Client: The target is CcmA, a cell shape protein from Spirochaetaceae: MSSSFDKSVLEHTRTRLGSQTFLKGELKFDSSMRISGRFQGKISSGGFLYIEEGAEIEADLFVQDVVVGGTVRGNIEAQGMVEMLDSAKIYGNVRSAKLRIADGVIFEGRCEMIRKAESVDIFSSPVKELRENIQNGD

The starting design is a 67-residue minibinder: EILLLKVGDLLIPFEFNPEEDEPSDIQLTLDYEENGEKYKYYFDIEVIKEKSGKLKINVDEKREKLN

A model of the two together, with the target as the first chain:
């Protein structure tokens, strides 16, 4: 019953954008970030986003993974996981490879699973046989 | 370490921790309006963790007054 992005992840995600004032714009980052306060616009990341409890986000999110503890009005696209903590309120559509929703979450929208094309490791017999027959050329 | 970004009269804190932070780029574009005047602020923040574990932070900032 504990969250998948629990205290260990939170303790190691200490880069934080915080504002008590309404911010409007676009935020882009590569690694991990916590966001609090109010933000409107777009958030893009190749990494991890933690939306703290009390945050009010009116934005489209394009991330690798996200943990939602606050309110999101907009669409969420995560290439990996979306986890909604029991304080979360989400109004919009969610697309993710994996979704975890705690008891008590308010989620109003559609959920769509992202089907990642997993690498098919077919380096096996046929290819290896051809290589073995040819490798003597070196 | 706390970086304060100034947008008009607002100060926006970014907190960084050498233990936690990986090299990364942060791009923040903010629309700011005061007394009917519209501005757009651009921040390019480069966070580099050196071999010693020390953070190096570079900030490029631009401001445009819009019509």
């Amino acid at each position: 019953m504990s969250s998948s992005f629990d205290k260990s992840v939170l303790e190691h995600t200490r880069t934080r954008l915080g504002s008590q004032t309404f911010l409007k714009g676009e935020l882009k980052f590569d690694s991990s970030m916590r966001i609090s306060g109010r933000f409107q616009g777009k958030i893009s990341s190749g990494g991890f986003l933690y939306i703290e409890e009390g945050a009010e986000i009116e934005a489209d999110l394009f991330v690798q993974d996200v943990v939602v503890g606050g309110t999101v009005r907009g669409n969420i696209e995560a290439q990996g996981m979306v986890e909604m903590l029991d304080s979360a309120k989400i109004y919009g559509n969610v697309r993710s490879a994996k979704l975890r929703i705690a008891d008590g979450v308010i989620f109003e929208g559609r959920c769509e699973m992202i089907r990642k094309a997993e690498s098919v490791d077919i380096f096996s017999s046929p290819v290896k046989e051809l290589r073995e027959n040819i490798q003597n050329g070196d | 370490e706390i970086l304060l970004l100034k947008v008009g009269d607002l100060l926006i804190p970014f907190e960084f921790n050498p233990e936690e932070d990986e090299p990364s780029d942060i791009q923040l574009t903010l629309d700011y309006e005061e007394n009917g005047e519209k501005y757009k602020y651009y921040f390019d923040i480069e966070v580099i963790k050196e071999k010693s574990g020390k953070l190096k932070i570079n900030v490029d900032e631009k401001r445009e007054k819009l019509n």

Where do they meet?

Consultant: Binder strand 2 pairs with the target's backbone at Arg16, and strand 3 at target Lys24, Glu26 and Lys28. Their nonpolar side chains cover a patch including target Leu17, Leu23, Leu27 and Met33, while the connecting loop meets target His12, Arg14 and Thr15. All structures and binding effects here are computed, not measured.

Client: With that as the baseline, what does p.Phe16Gln/p.Glu20Leu do to the binder?

Consultant: Predicted affinity decreases sharply. In the baseline, Phe16 rests against target Thr15 and Glu20 against target His12. The variant has no reliable placement, and neither edit can be blamed separately.

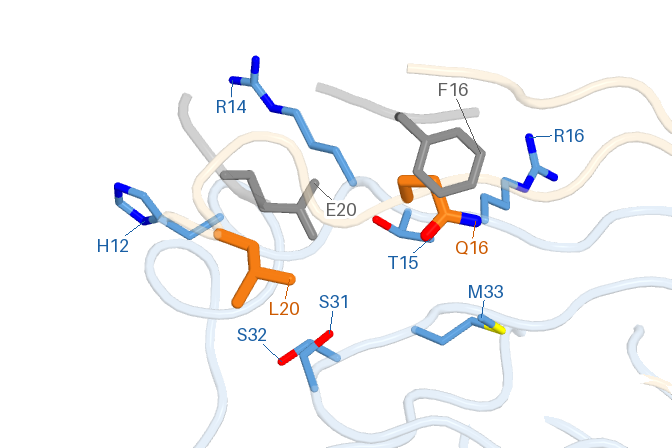
Edits p.Phe16Gln/p.Glu20Leu are overlaid on the baseline pose, with old side chains gray, new ones orange, and target residues, including His12 and Thr15, blue. Only one of the repeated predictions is pictured each time, with dashes for its possible hydrogen bonds; a bond that most other predictions lack is treated as absent in the text.

Client: And p.Leu28Glu?

Consultant: It scores far below the baseline. Binder Leu28 touches target Leu27 and Phe39. No dependable pose emerges with glutamate, plausibly because burying a charge among those nonpolar groups is costly.

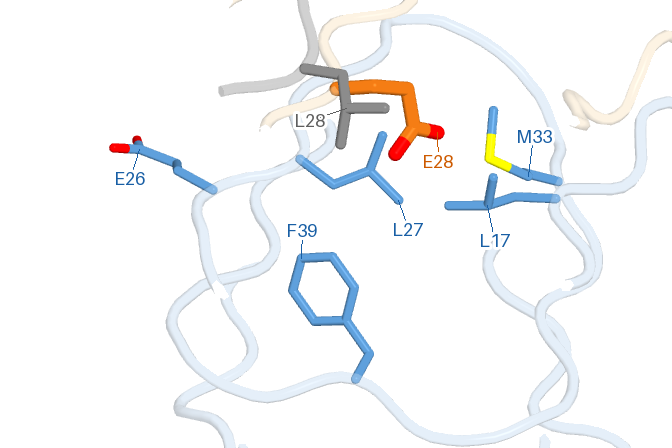
Edit p.Leu28Glu is overlaid on the baseline pose near target Leu27 and Phe39.

Client: What about p.Glu15Lys?

Consultant: Predicted affinity decreases greatly. Binder Glu15 pairs through its backbone with target Arg16. The variant's placement is uncertain, but lysine may be repelled by that positive arginine.

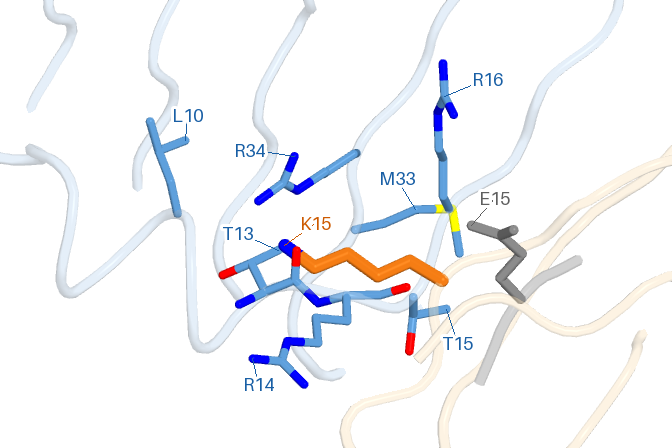
Edit p.Glu15Lys is overlaid on the baseline pose near target Arg14 and Arg16.

Client: How does p.Glu20Tyr fare?

Consultant: Predicted affinity increases, making this design the baseline. Like the glutamate, tyrosine lies against target His12, but it adds a hydrogen bond. Elsewhere, binder Glu15 gains a salt bridge to target Arg16, and binder Asp25 gains hydrogen bonds to target Asp30, so the benefit may extend beyond the loop.

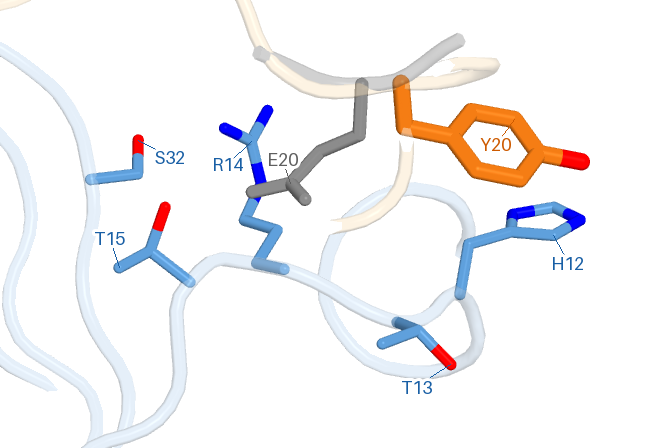
Edit p.Glu20Tyr is shown beside target His12 and Arg14.

Client: What follows from p.Ile12Phe?

Consultant: A large decrease in predicted affinity. Binder Ile12 nestles against target Leu23, whereas the phenylalanine design cannot be placed with confidence. The ring may be too bulky there.

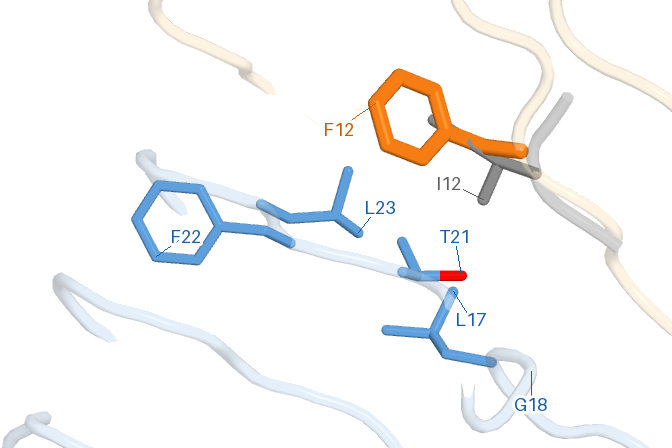
Edit p.Ile12Phe appears near target Leu17 and Leu23.

Client: And p.Glu15Trp/p.Tyr20Ser/p.Ser24Leu?

Consultant: That design scores far below the baseline. It removes the acid paired with target Arg16 and the ring against target His12; binder Ser24 only grazes target Asp30 and Ser31. Either removal could matter, but there is no trustworthy pose to consult.

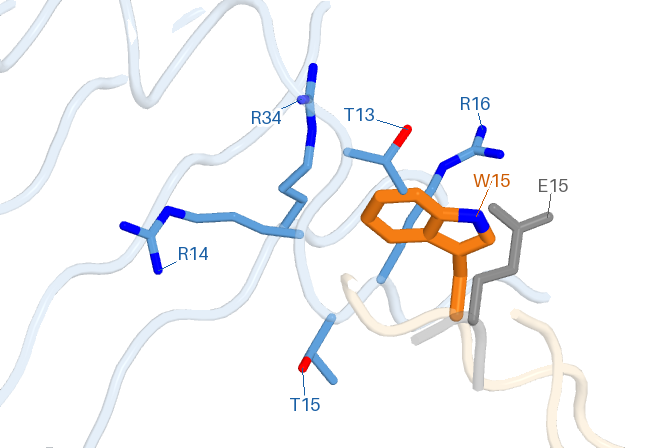
Edit p.Glu15Trp is overlaid on the baseline pose near target Arg16.

Client: What does p.Gln27Glu/p.Leu28Phe do?

Consultant: Predicted affinity decreases steeply. Binder Gln27 pairs with and leans on target Lys28, while binder Leu28 meets target Leu27 and Phe39. Glutamate might suit the lysine and phenylalanine might crowd its neighbors, but the variant's geometry is unresolved.

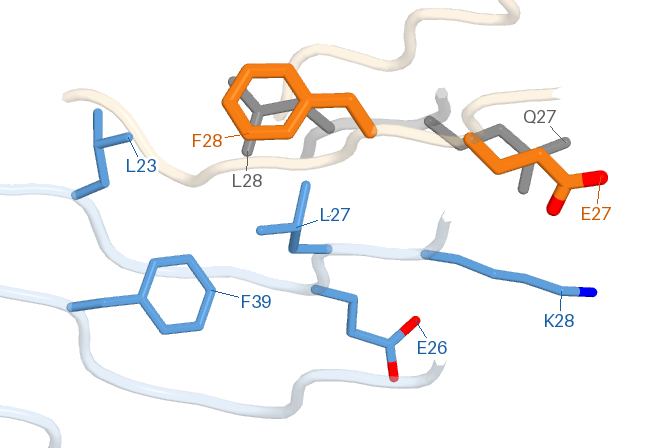
Edits p.Gln27Glu/p.Leu28Phe appear with target Leu27, Lys28 and Phe39.

Client: How about p.Pro13Gln/p.Gln27Tyr?

Consultant: It scores far below the baseline. Binder Pro13 and Gln27 pair with and lie against target Gly18 and Lys28, respectively. Both pairing strands change at once and no convincing pose results, so the cause stays open.

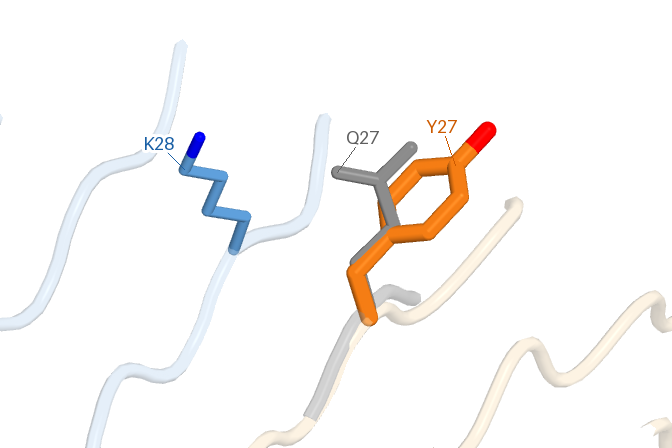
Edit p.Gln27Tyr is shown beside target Lys28.

Client: And p.Glu15Trp/p.Gln27Trp/p.Thr29Leu?

Consultant: The decrease in predicted affinity is large. The original residues pair with target Arg16, Lys28 and Glu26, respectively. The variant has no settled pose; losing the salt bridge to that arginine, or putting bulky nonpolar groups opposite charged ones, could contribute.

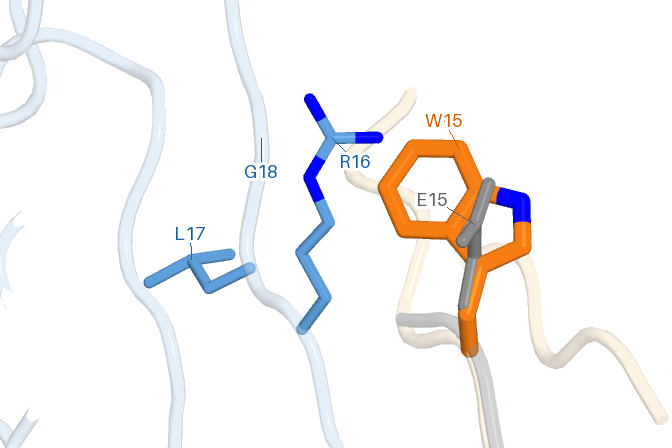
Edit p.Glu15Trp is overlaid on the baseline pose beside target Arg16, Leu17 and Gly18.

Client: What happens with p.Ile12Val/p.Asp25Lys?

Consultant: This design scores above the baseline and replaces it. The smaller valine still reaches target Leu23. Lysine keeps the backbone hydrogen bonds to target Asp30 while removing a negative charge beside it. Relief of repulsion is a reasonable explanation, though neither edit is isolated.

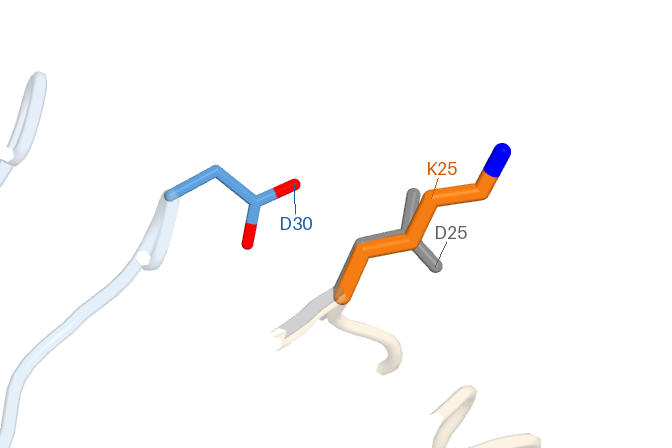
Edit p.Asp25Lys appears next to target Asp30.

Client: And p.Leu10Arg/p.Phe14Ile/p.Ser52Asp?

Consultant: Predicted affinity increases, and all three edits join the baseline. Arginine trades leucine's contact with target Thr21 for a hydrogen bond to the backbone of target Phe22. Isoleucine keeps contact with target Leu17 but not Met33, and binder position 52 makes no lasting contact either way. Binder Asp21 also settles against target Thr15. The credit cannot be divided.

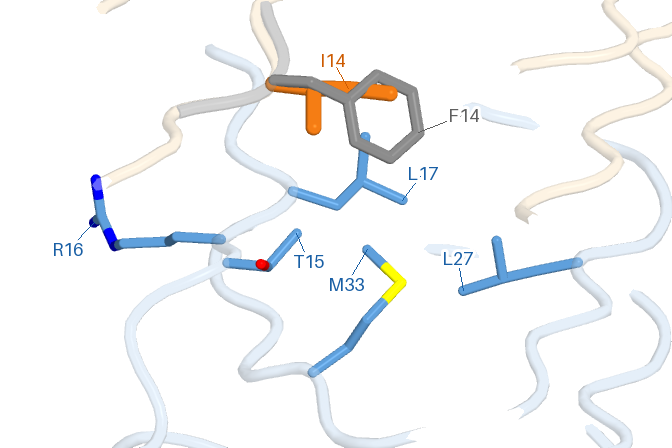
Edit p.Phe14Ile is shown with target Leu17 and Met33.

Client: What about p.Pro13Leu?

Consultant: Predicted affinity decreases. Pairing with target Gly18 survives, and binder Leu11 gains a hydrogen bond to target Ser19, but binder Glu15 loses its salt bridge to target Arg16. Proline's rigidity may help position the strand.

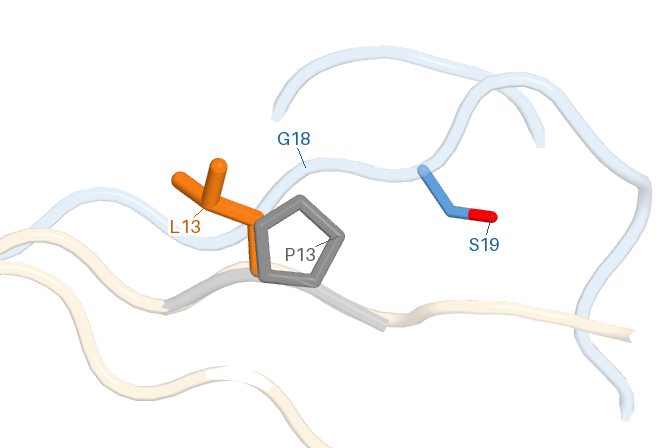
Edit p.Pro13Leu appears beside target Gly18 and Ser19.

Client: And the combination p.Pro13Leu/p.Tyr20Glu/p.Leu30Tyr?

Consultant: It scores below the baseline. Binder Leu13 keeps its backbone pairing, and Tyr30 reaches target Gly25 and Phe39 as well as Leu23. However, binder Glu20 only brushes target His12 and Arg14, where tyrosine packs. Binder Val12 also loses target Leu23, and binder Arg10 shifts its hydrogen bond from target Phe22 to Thr21. The losses may outweigh the gains.

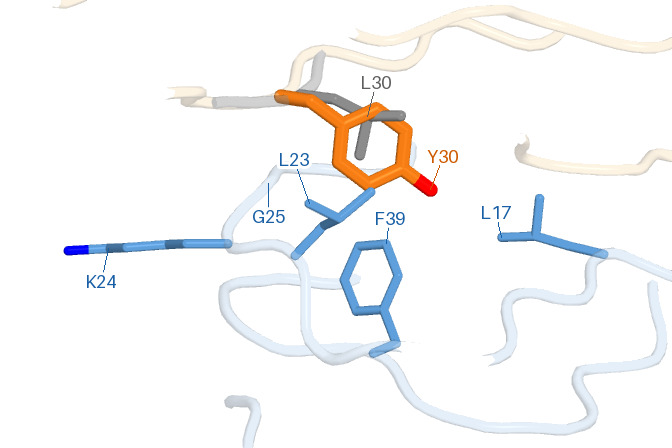
Edit p.Leu30Tyr is shown among target Leu23, Gly25 and Phe39.

Client: How does p.Asn17Asp compare?

Consultant: Predicted affinity is essentially unchanged, so the baseline stays. Aspartate keeps the contact with target Arg14 and adds a salt bridge, but binder Asp21 loses packing and a hydrogen bond at target Thr15. These effects may cancel.

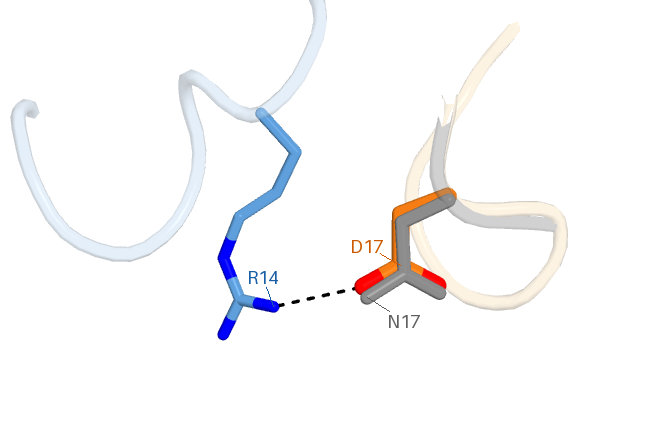
Edit p.Asn17Asp appears beside target Arg14.

Client: What of p.Glu15Thr/p.Phe16Gly/p.Asn17Trp?

Consultant: Predicted affinity decreases. Threonine keeps backbone pairing with target Arg16 but loses the packing and salt bridge. Tryptophan touches target Thr15 instead of Arg14, while binder Gly16 and Asp21 give up most or all contact with that threonine. Several losses probably contribute.

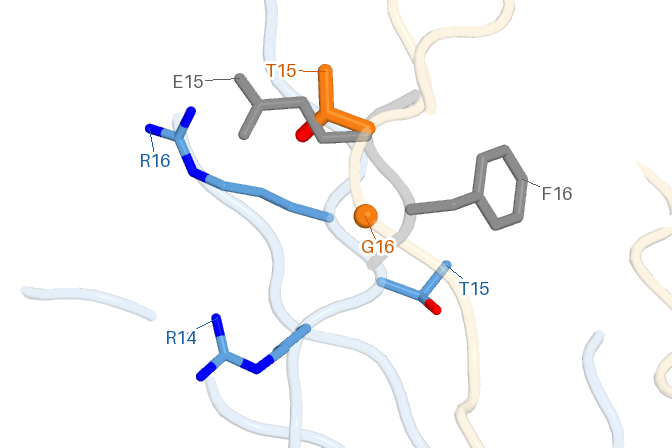
Edits p.Glu15Thr/p.Phe16Gly are shown with target Arg14, Thr15 and Arg16.

Client: And p.Glu15Asp/p.Asn17Trp?

Consultant: The design scores below the baseline. Tryptophan adds backbone pairing with target Arg14 and spreads onto target Thr15, Arg16 and Arg34. Aspartate retains only backbone pairing with target Arg16, suggesting that the salt bridge needs glutamate's reach as well as its charge.

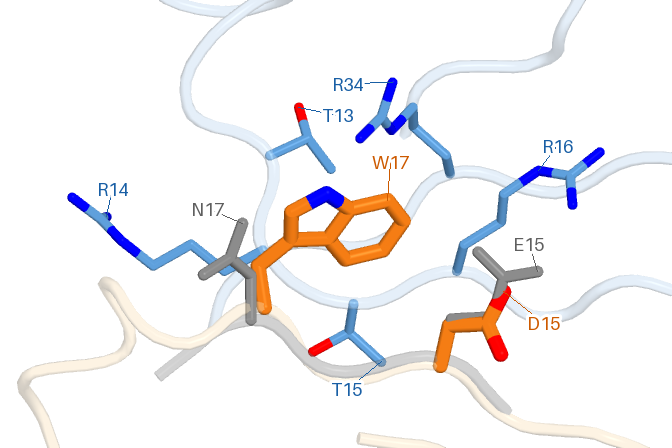
Edits p.Glu15Asp/p.Asn17Trp appear near target Arg14, Arg16 and Arg34.

Client: What does p.Arg10Phe/p.Tyr20Ala/p.Gln27Trp give?

Consultant: A decrease in predicted affinity. Phenylalanine exchanges the hydrogen bond to target Phe22 for contact with Thr21, alanine still touches target His12 and Arg14, and tryptophan adds packing against target Lys28 and Phe29. Binder Asp21 leaves target Thr15 to pair with His12. The lost hydrogen bonds may matter more than the added packing.

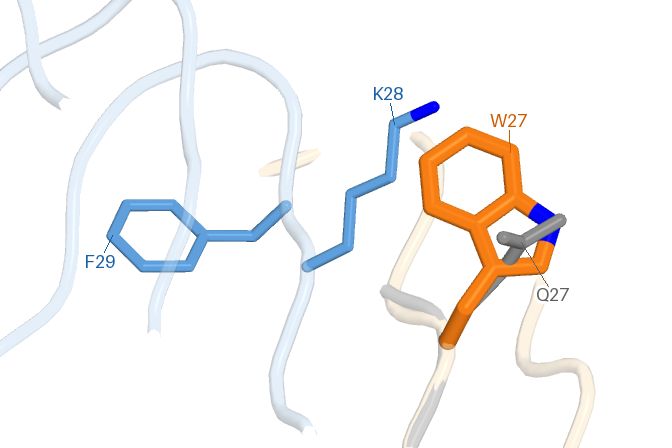
Edit p.Gln27Trp is shown beside target Lys28 and Phe29.

Client: And p.Asn17Trp/p.Lys25His/p.Asp31Gln?

Consultant: It scores below the baseline. The respective contacts with target Arg14, Asp30 and Lys24 all persist, so they do not explain the result.

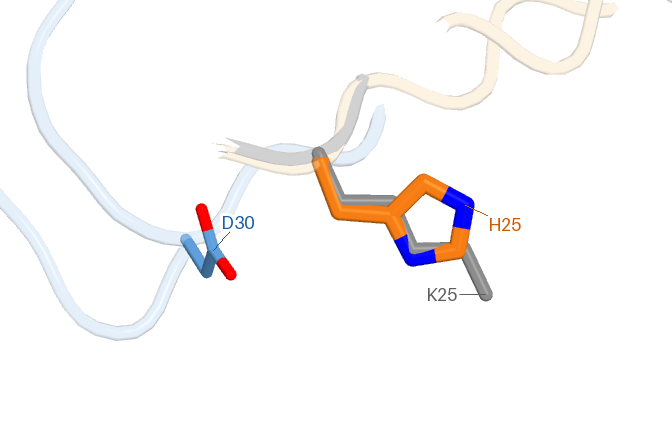
Edit p.Lys25His appears next to target Asp30.

Client: Which design ranks highest overall?

Consultant: The one carrying p.Leu10Arg/p.Ile12Val/p.Phe14Ile/p.Glu20Tyr/p.Asp25Lys/p.Ser52Asp. It scores far above the start, with a confidently predicted interface: EILLLKVGDRLVPIEFNPEYDEPSKIQLTLDYEENGEKYKYYFDIEVIKEKDGKLKINVDEKREKLN

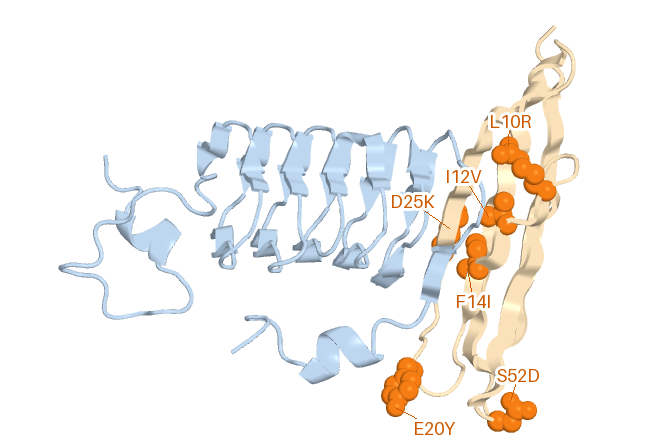
The whole complex shows the target in pale blue and the binder in pale orange, with side chains that differ from the start as orange spheres.

Client: So what does this target want from a binder?

Consultant: The predictions favor two strands that pair with its backbone: binder positions 13 and 15 with target Gly18 and Arg16, and binder positions 25, 27, 29 and 31 with target Asp30, Lys28, Glu26 and Lys24. Moderately sized nonpolar side chains at binder positions 12, 14, 26, 28 and 30 cover target Leu17, Leu23, Leu27 and Met33.

Around that core, they favor binder Pro13, Glu15 opposite target Arg16, and Tyr20 against target His12, with binder Phe16 and Asp21 at target Thr15. Binder Arg10 and Lys25 also fit, though their support comes only from combined edits.

They disfavor phenylalanine at binder position 12, an acid at 28 and lysine at 15. Extra contact alone is a poor guide: every design that adds tryptophan, always alongside other edits, scores below its baseline.